Biochemist: The target is a DUF732 domain-containing protein from Pseudomonadota, possibly just one domain of it. Its sequence is: MTLLRTSLLSTALLSAALSLSAHADSDAFKKLNYDDSRTALVLVELGGQCNVNAREQDDSWIQAALATNKGPISAATQALREDKPDKYMDALKHLQCPAQ

The starting binder is an antibody Fv: VH: EVQLVESGGGLVQPGGSLRLSCAASGYTFSNSLMNWVRQAPGKGLEWVGMIDPSDGTTRYNQKFKDRFTISVDKSKNTLYLQMNSLRAEDTAVYYCARIDLDGPITPFDYWGQGTLVTVSS VL: DIQMTQSPSSLSASVGDRVTITCRASKTIYWFLAWYQQKPGKAPKLLIYSADSLQSGVPSRFSGSGSGTDFTLTISSLQPEDFATYYCQQDLFFSLTFGQGTKVEIK

Predicted complex (target, then binder):
């Protein structure tokens, strides 16, 4: 499938945007581009499953989450681009909490 | 300075065909998702479909998938909508609209002026 | 499919009034909600993206709020040029879905 556009800048920008959410409004992730905003969404969902606030995690947690969940994150963002809500929910079920 | 200009609308008989064009300028065409949205007289907005100009991949509102085809000519920065087997209910103003993939605005930030398609006996 | 329901379908208000329009999504769309203004004979114009972010060039009397399923567009002091139809739209999924519109008429 060729619909998925992967941002090669994404890890540092995602980590910065989520970390800036320690500010009261938590709005920095809403300023991400099209694909990065959807990756940020999946990271927030992962945090919820892991009982952590992804917005308050450091860069090492974000990098571990992305590395551990490369397949499920790609599947989730692809499902959003394909308009497949059932595939999106299924991809979320395969998210794994990163090792600390 | 982003500009989207539709053309090709007009009067057509039921069963006929029509190709709409949308000339895009002022931005990098391949860094966008290009969309068609229509509006029947006195009615709301209805998404028709989209294309990613970088790889030609399309998505359609299922209502139109069998009759409408979206394509691009990257060398002309032009979006097309080929409409076949037209019906009276396809009478609408057709807009092209842009999603910028690079910036923070994820919905349609720019629209063309629209082109009217009238399907009438 | 995500259904977007706007309320009210129409309203009349006086210049200077505070106007509130609501939009409800049938499933969570998080913050992926846009508001458009459309005047007769014109293309829609983006007012708000990401639920509460004001598009460049849009007057500060417009504001958006909400997340998840319930969203609100507010015009703090209605002006004569705000007579228009307003649409909400989800952009989480590619099958982009619009609300049915809210027509705002000046008394």
């Amino acid at each position: 499938m060729t619909l998925l556009r992967t941002s090669l800048l994404s890890t540092a920008l995602l980590s910065a945007a989520l970390s800036l959410s320690a500010h009261a409004d938590s709005d920095a992730f809403k300023k991400l581009n099209y694909d990065d905003s959807r990756t940020a969404l999946v990271l927030v969902e992962l945090g919820g499953q892991c009982n952590v606030n992804a917005r308050e995690q450091d860069d090492s947690w974000i990098q571990a989450a992305l590395a551990t969940n490369k397949g499920p994150i790609s599947a989730a963002t692809q499902a959003l681009r394909e308009d497949k809500p059932d595939k999106y929910m299924d991809a979320l079920k395969h998210l794994q909490c990163p090792a600390q | 300075e982003v500009q989207l200009v539709e053309s090709g609308g007009g009067l057509v008989q039921p069963g006929g065909s029509l190709r709409l064009s949308c000339a895009a300028s002022g931005y990098t065409f391949s860094n966008s998702l290009m969309n068609w949205v229509r509006q029947a007289p006195g009615k709301g907005l209805e998404w028709v479909g989209m294309i990613d100009p970088s790889d030609g991949t399309t998505r359609y509102n299922q209502k139109f998938k069998d009759r409408f085809t979206i394509s691009v000519d990257k060398s002309k920065n032009t979006l097309y909508l080929q409409m076949n087997s037209l019906r009276a209910e396809d009478t609408a103003v057709y807009y092209c609209a842009r999603i910028d993939l690079d910036g923070p605005i994820t919905p349609f930030d720019y629209w063309g002026q629209g082109t009217l398609v009238t399907v009438s006996s | 499919d995500i259904q977007m329901t706007q309320s009210p379908s129409s309203l009349s208000a006086s210049v200077g009034d505070r106007v509130t329009i609501t939009c409800r999504a049938s499933k969570t769309i998080y913050w992926f909600l846009a508001w458009y203004q459309q005047k007769p004979g014109k293309a829609p114009k983006l007012l708000i993206y990401s639920a509460d972010s004001l598009q460049s060039g849009v007057p500060s009397r417009f504001s958006g709020s909400g997340s998840g399923t319930d969203f609100t567009l507010t015009i703090s002091s209605l002006q004569p040029e705000d007579f228009a139809t307003y649409y909400c739209q989800q952009d989480l999924f590619f099958s982009l879905t619009f609300g049915q519109g809210t027509k705002v008429e000046i008394k």

Where does it sit?

Structural biologist: On a mostly helical surface that includes target K30, Y34, R38 and L41, plus the stretch from L80 to P85. All structures and effects on binding here are computed, not measured. Numbering is sequential along each chain, not by an antibody scheme. Binder residues carry VH or VL; the rest are the target's.

Biochemist: Is the binder predicted to bind better with VH R59->F + VL L92->S?

Structural biologist: In the starting design, our baseline, VH R59 rests against target E82 and VL L92 against L80. No, predicted binding is far worse. The variant has no reliable pose, and neither mutation can be blamed alone.

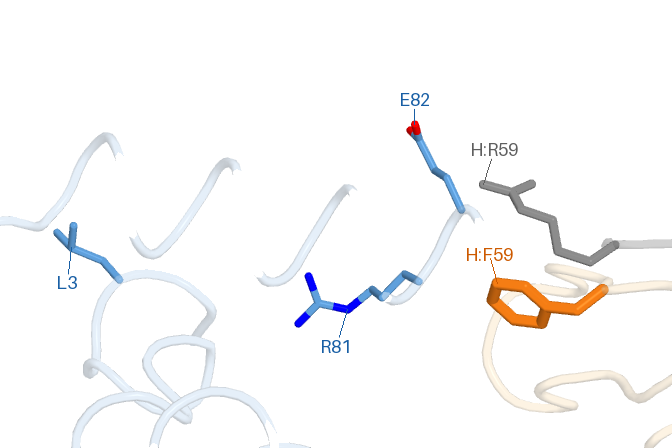
VH R59->F near target R81 and E82, with the old side chain gray, the new one orange and target residues blue. Each close-up shows one of several predicted models, with close polar atoms joined by dashes; the description keeps to bonds found in a majority of the models.

Biochemist: How would you describe the impact of VL W31->F?

Structural biologist: This CDR-L1 tryptophan lies against target F29, K30 and L41. The predicted impact is negative. Where the phenylalanine settles is uncertain, but its smaller ring probably covers less of that patch.

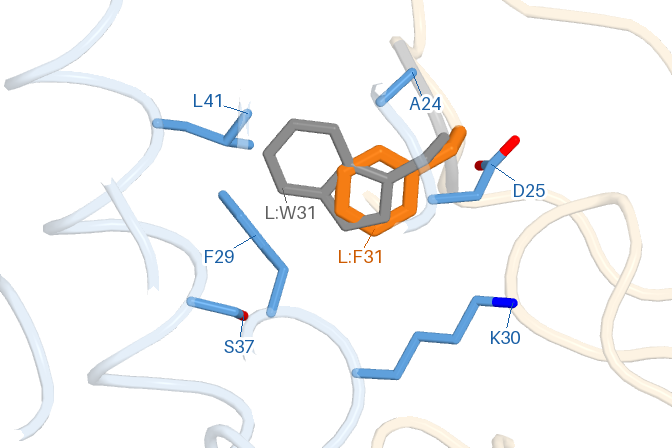
VL W31->F beside target F29, K30 and L41.

Biochemist: Does VL F94->L give better predicted affinity than the baseline has?

Structural biologist: VL F94, in CDR-L3, touches target Y34 and R81. Yes, computed affinity is better, and this becomes the baseline. Leucine keeps only the R81 contact, while VL F32 gains packing on L41, the VL L92 backbone hydrogen-bonds to R38, and VH R59 bonds to the E82 backbone. Some contacts go, including the bond from VL Y49 to K31. A smaller side chain may let neighboring loops seat better.

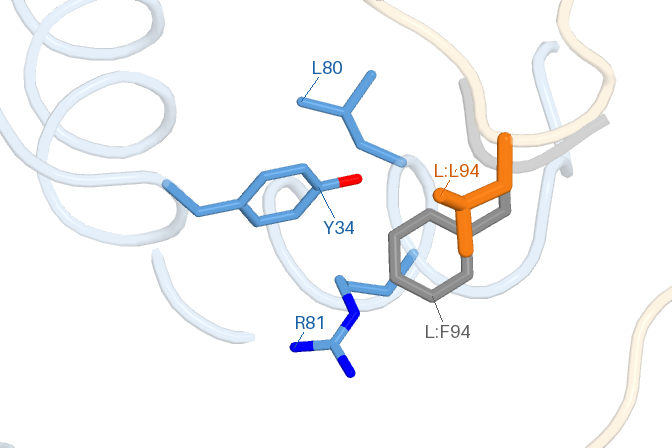
VL F94->L with target Y34, L80 and R81.

Biochemist: What is the expected affinity change for VL L92->E?

Structural biologist: VL L92, also in CDR-L3, meets target L80 with its side chain and R38 with its backbone. A large decrease is expected. No dependable pose emerges, but a carboxylate is plausibly a poor partner for nonpolar L80, even with an arginine nearby.

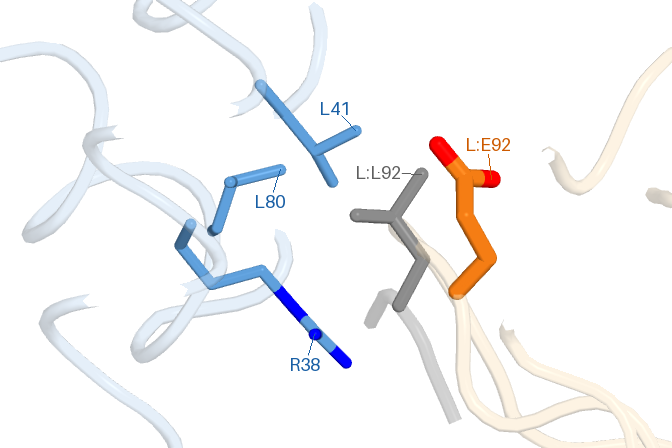
VL L92->E among target R38, L41 and L80.

Biochemist: Tell me what VL L92->W does to affinity.

Structural biologist: It replaces the same leucine, with its contacts to target L80 and R38, and lowers predicted affinity sharply. Tryptophan reaches R38, L41, L80 and Y88, but the backbone bond to R38 disappears, as does some packing by VH L33, VL Y30 and VL F32. The bulky ring seems to gain contacts at its neighbors' expense.

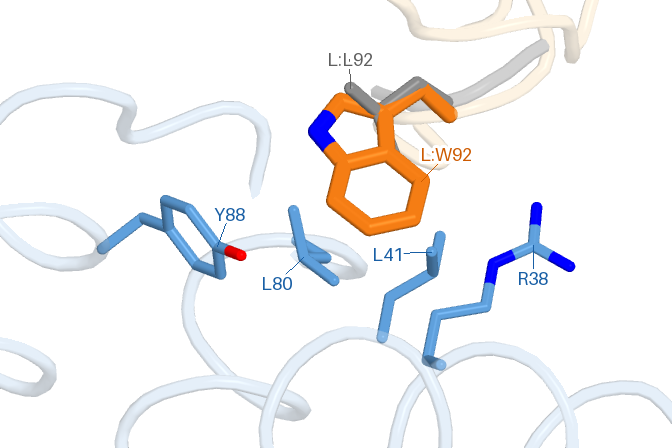
VL L92->W with target R38, L41, L80 and Y88.

Biochemist: Does VL Y30->I + VL W31->Y outperform the baseline?

Structural biologist: VL Y30 leans on target L41 and E45 and hydrogen-bonds to E45, while VL W31 now covers K30, L41 and V44. No, it is predicted to underperform badly. Its placement is unresolved. Isoleucine cannot supply the tyrosine's hydrogen bond and the adjacent ring shrinks, so either change could contribute.

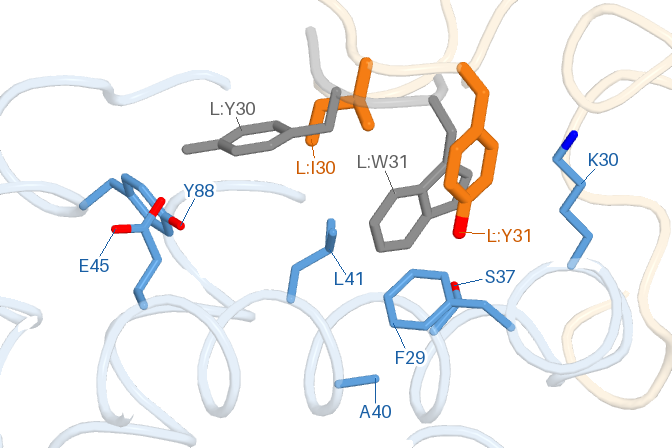
VL Y30->I + VL W31->Y near target K30, L41, E45 and Y88.

Biochemist: Does the binder do better with VH L33->F + VL S53->Q?

Structural biologist: VH L33 in CDR-H1 contacts target Y34, and VL S53 in CDR-L2 only grazes K31. Yes, modelled binding is better, and both mutations join the baseline. Phenylalanine spans Y34 and R81, and glutamine reaches K30. Each larger side chain may fill spare room, though their contributions cannot be separated.

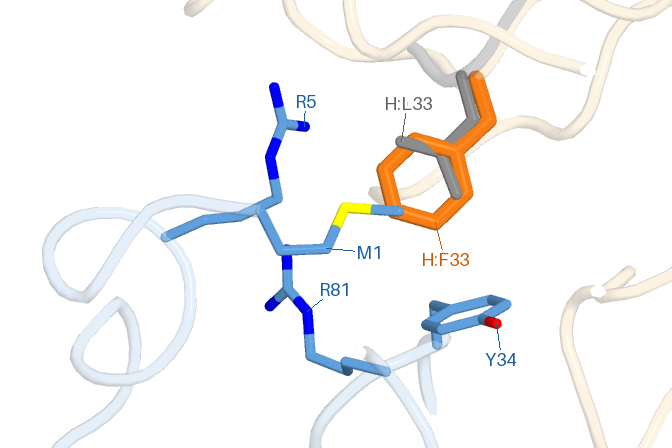
VH L33->F beside target Y34 and R81.

Biochemist: What impact does VL W31->Y have by itself?

Structural biologist: In this baseline the tryptophan touches target F29, K30, L41 and V44. Negative, the prediction says. Tyrosine holds F29 and K30 but gives up L41 and V44, and VL F32 also loses L41. As with phenylalanine, one ring appears too small to bridge the patch.

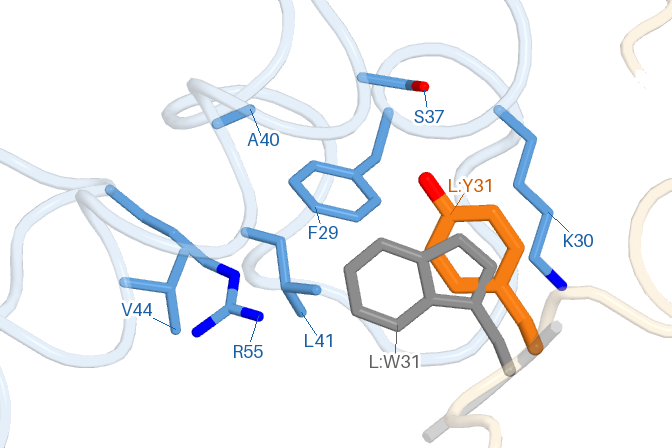
VL W31->Y with target F29, K30, L41 and V44.

Biochemist: Does VL Q53->H give better affinity than the baseline?

Structural biologist: The glutamine lies along target K30. No, predicted affinity is poorer. Histidine touches both K30 and K31, VL W31 picks up R55, and VH T57 loses M1. These contacts do not clearly explain the decline.

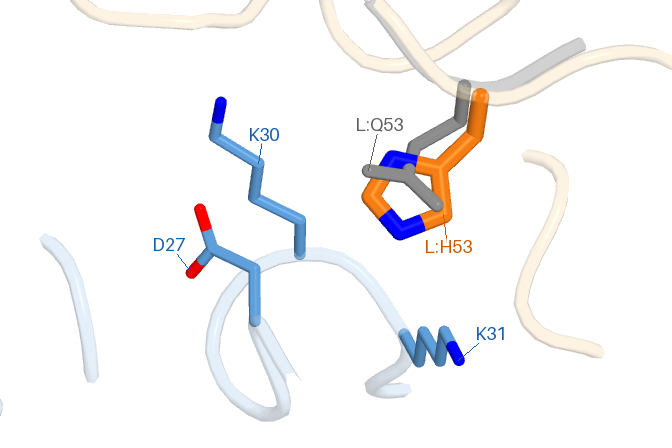
VL Q53->H near target D27, K30 and K31.

Biochemist: What change is expected for VH D52->W + VH T106->F?

Structural biologist: VH D52 in CDR-H2 forms a salt bridge with target R5 here, and VH T106 in CDR-H3 sits against Y34. A large decrease in affinity is expected. Two big aromatics might crowd the interface, but there is no trustworthy pose to confirm that.

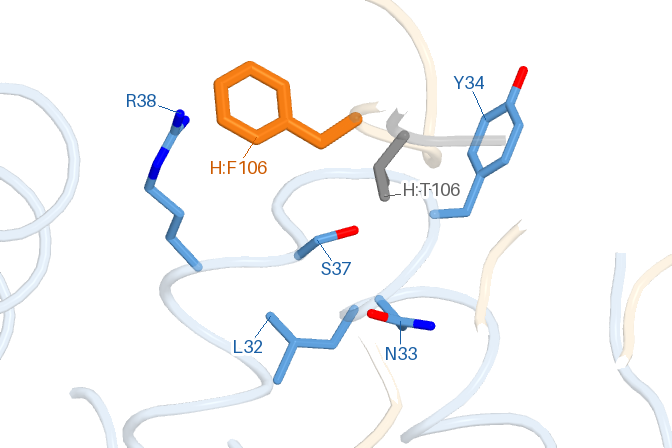
VH T106->F beside target N33, Y34 and R38.

Biochemist: Tell me what VH D52->G + VH L101->D does to affinity.

Structural biologist: VH D52 pairs with target R5, and VH L101 in CDR-H3 touches R5 and Y34. Predicted affinity is about unchanged, so the baseline stays. Glycine makes no steady contact, while the new aspartate rests on Y34 and hydrogen-bonds to its backbone. VH I105 gains a backbone bond with L32, but VH I99 and VH T106 leave Y34. Gains and losses may cancel.

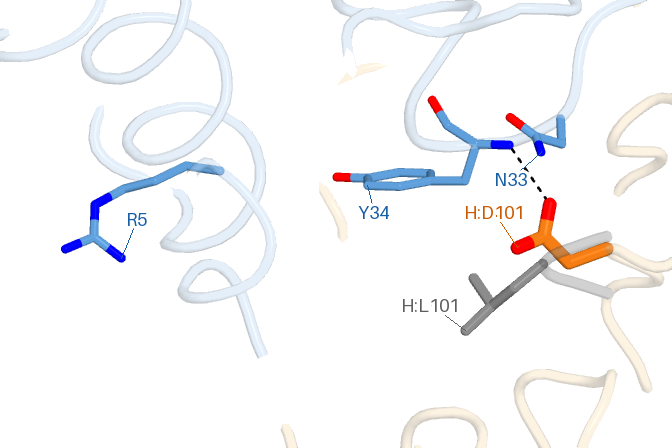
VH L101->D with target R5, N33 and Y34.

Biochemist: Does VH T106->V + VL D91->W outperform the baseline?

Structural biologist: VH T106 contacts target Y34, and the backbone of VL D91 in CDR-L3 hydrogen-bonds to R38. No, its computed binding is far weaker, and its position is uncertain. Valine is close to threonine in size, so I suspect the swap of an acid for a large ring beside R38, though the pair does not isolate it.

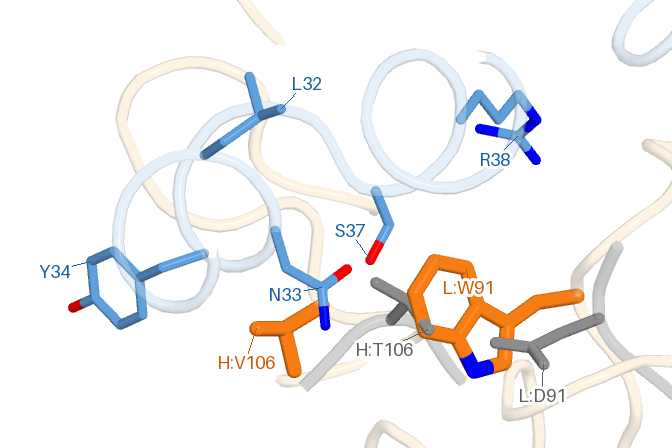
VH T106->V + VL D91->W near target Y34, S37 and R38.

Biochemist: Is binding better with VH G103->L + VH I105->D?

Structural biologist: Both are in CDR-H3, where VH G103 skims target L32, N33 and Y34 and VH I105 has no lasting contact. Yes, predicted binding is better, and both enter the baseline. The leucine still only skims the surface. The aspartate forms a salt bridge with R38, lies against Y34 and bonds backbone to backbone with L32. Salt bridges also appear from VL D91 to R38 and from VH R59 to D83, while VH I99 and VH T106 lose Y34. Charge pairing around R38 is a plausible reason, but neither mutation is seen alone.

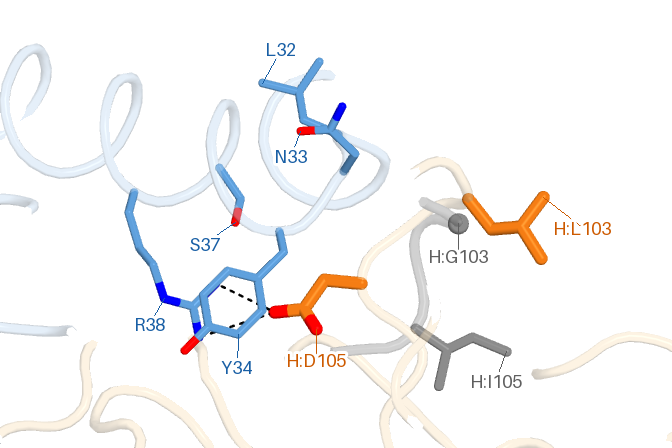
VH G103->L + VH I105->D with target L32, N33, Y34 and R38.

Biochemist: How would you describe the impact of VL D52->N + VL L92->V?

Structural biologist: VL D52 in CDR-L2 makes a salt bridge with target K30, though it sits near the like-charged D27. VL L92 still meets L80 and R38. The predicted impact is strongly negative, with no well-defined pose. Losing the charge pair, shortening the reach toward L80, or both could be responsible.

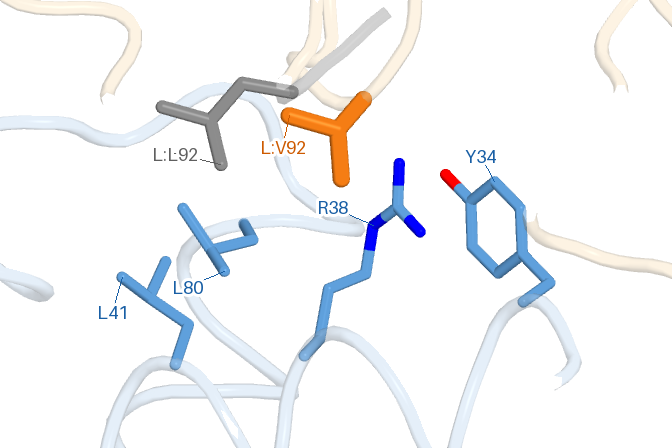
VL L92->V laid onto the earlier design's pose, near target R38, L41 and L80.

Biochemist: Does VL F32->W give better affinity than the baseline?

Structural biologist: This CDR-L1 phenylalanine nestles against target S37, R38 and L41. No, modelled affinity is much poorer. Tryptophan touches the same residues, and VH D105 and VL L94 gain contacts, but VL D91 loses its salt bridge to R38 and VL Y30 its hydrogen bond to Y88. The extra bulk probably disturbs those polar pairings.

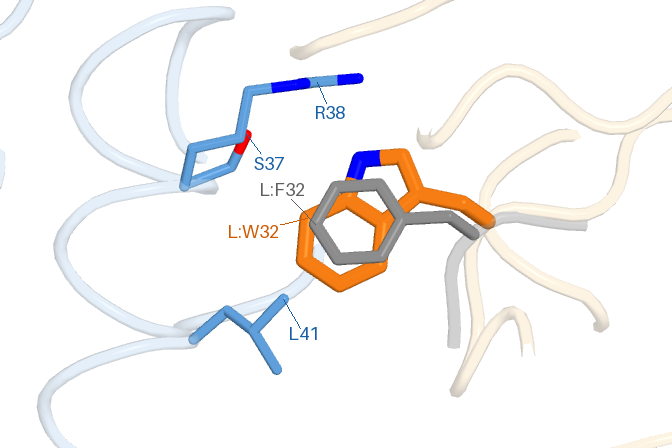
VL F32->W against target S37, R38 and L41.

Biochemist: Which design comes out best overall?

Structural biologist: The one carrying VH L33->F + VH G103->L + VH I105->D + VL S53->Q + VL F94->L. It is predicted to bind far better than the start, with a confidently modelled interface. Its sequence is: VH: EVQLVESGGGLVQPGGSLRLSCAASGYTFSNSFMNWVRQAPGKGLEWVGMIDPSDGTTRYNQKFKDRFTISVDKSKNTLYLQMNSLRAEDTAVYYCARIDLDLPDTPFDYWGQGTLVTVSS VL: DIQMTQSPSSLSASVGDRVTITCRASKTIYWFLAWYQQKPGKAPKLLIYSADQLQSGVPSRFSGSGSGTDFTLTISSLQPEDFATYYCQQDLFLSLTFGQGTKVEIK

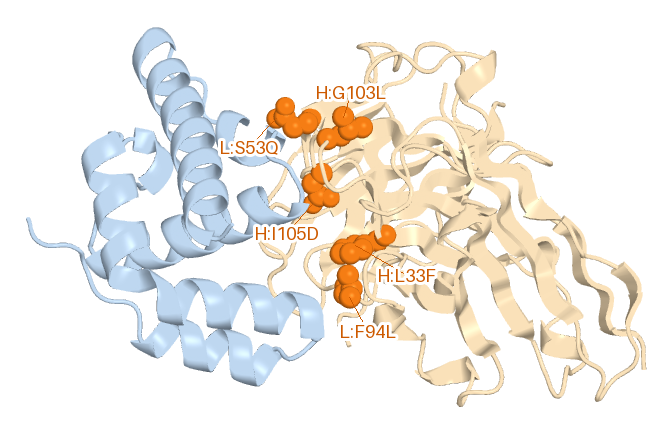
The final complex, with the target pale blue, the binder pale orange and side chains that differ from the start as orange spheres.

Biochemist: So what does this target want from a binder?

Structural biologist: The predictions favor closely fitted nonpolar side chains around target L41 and L80: tryptophan at VL 31, phenylalanine at VL 32 and leucine at VL 92, flanked by VL Y30 and VL F93. Beside R81 they prefer leucine to phenylalanine at VL 94, and beside K30 glutamine to histidine at VL 53.

The favored design also covers Y34 with VH F33 and VH L101, and offers acids to basic residues: VH D105 and VL D91 to R38, and VL D52 to K30. That evidence comes from paired mutations, so it is less certain.

The predictions argue against shrinking VL W31, enlarging VL F32, or putting an acid or a large ring at VL 92. Touching more of the target is not enough if the neighboring hydrogen bonds and salt bridges are lost.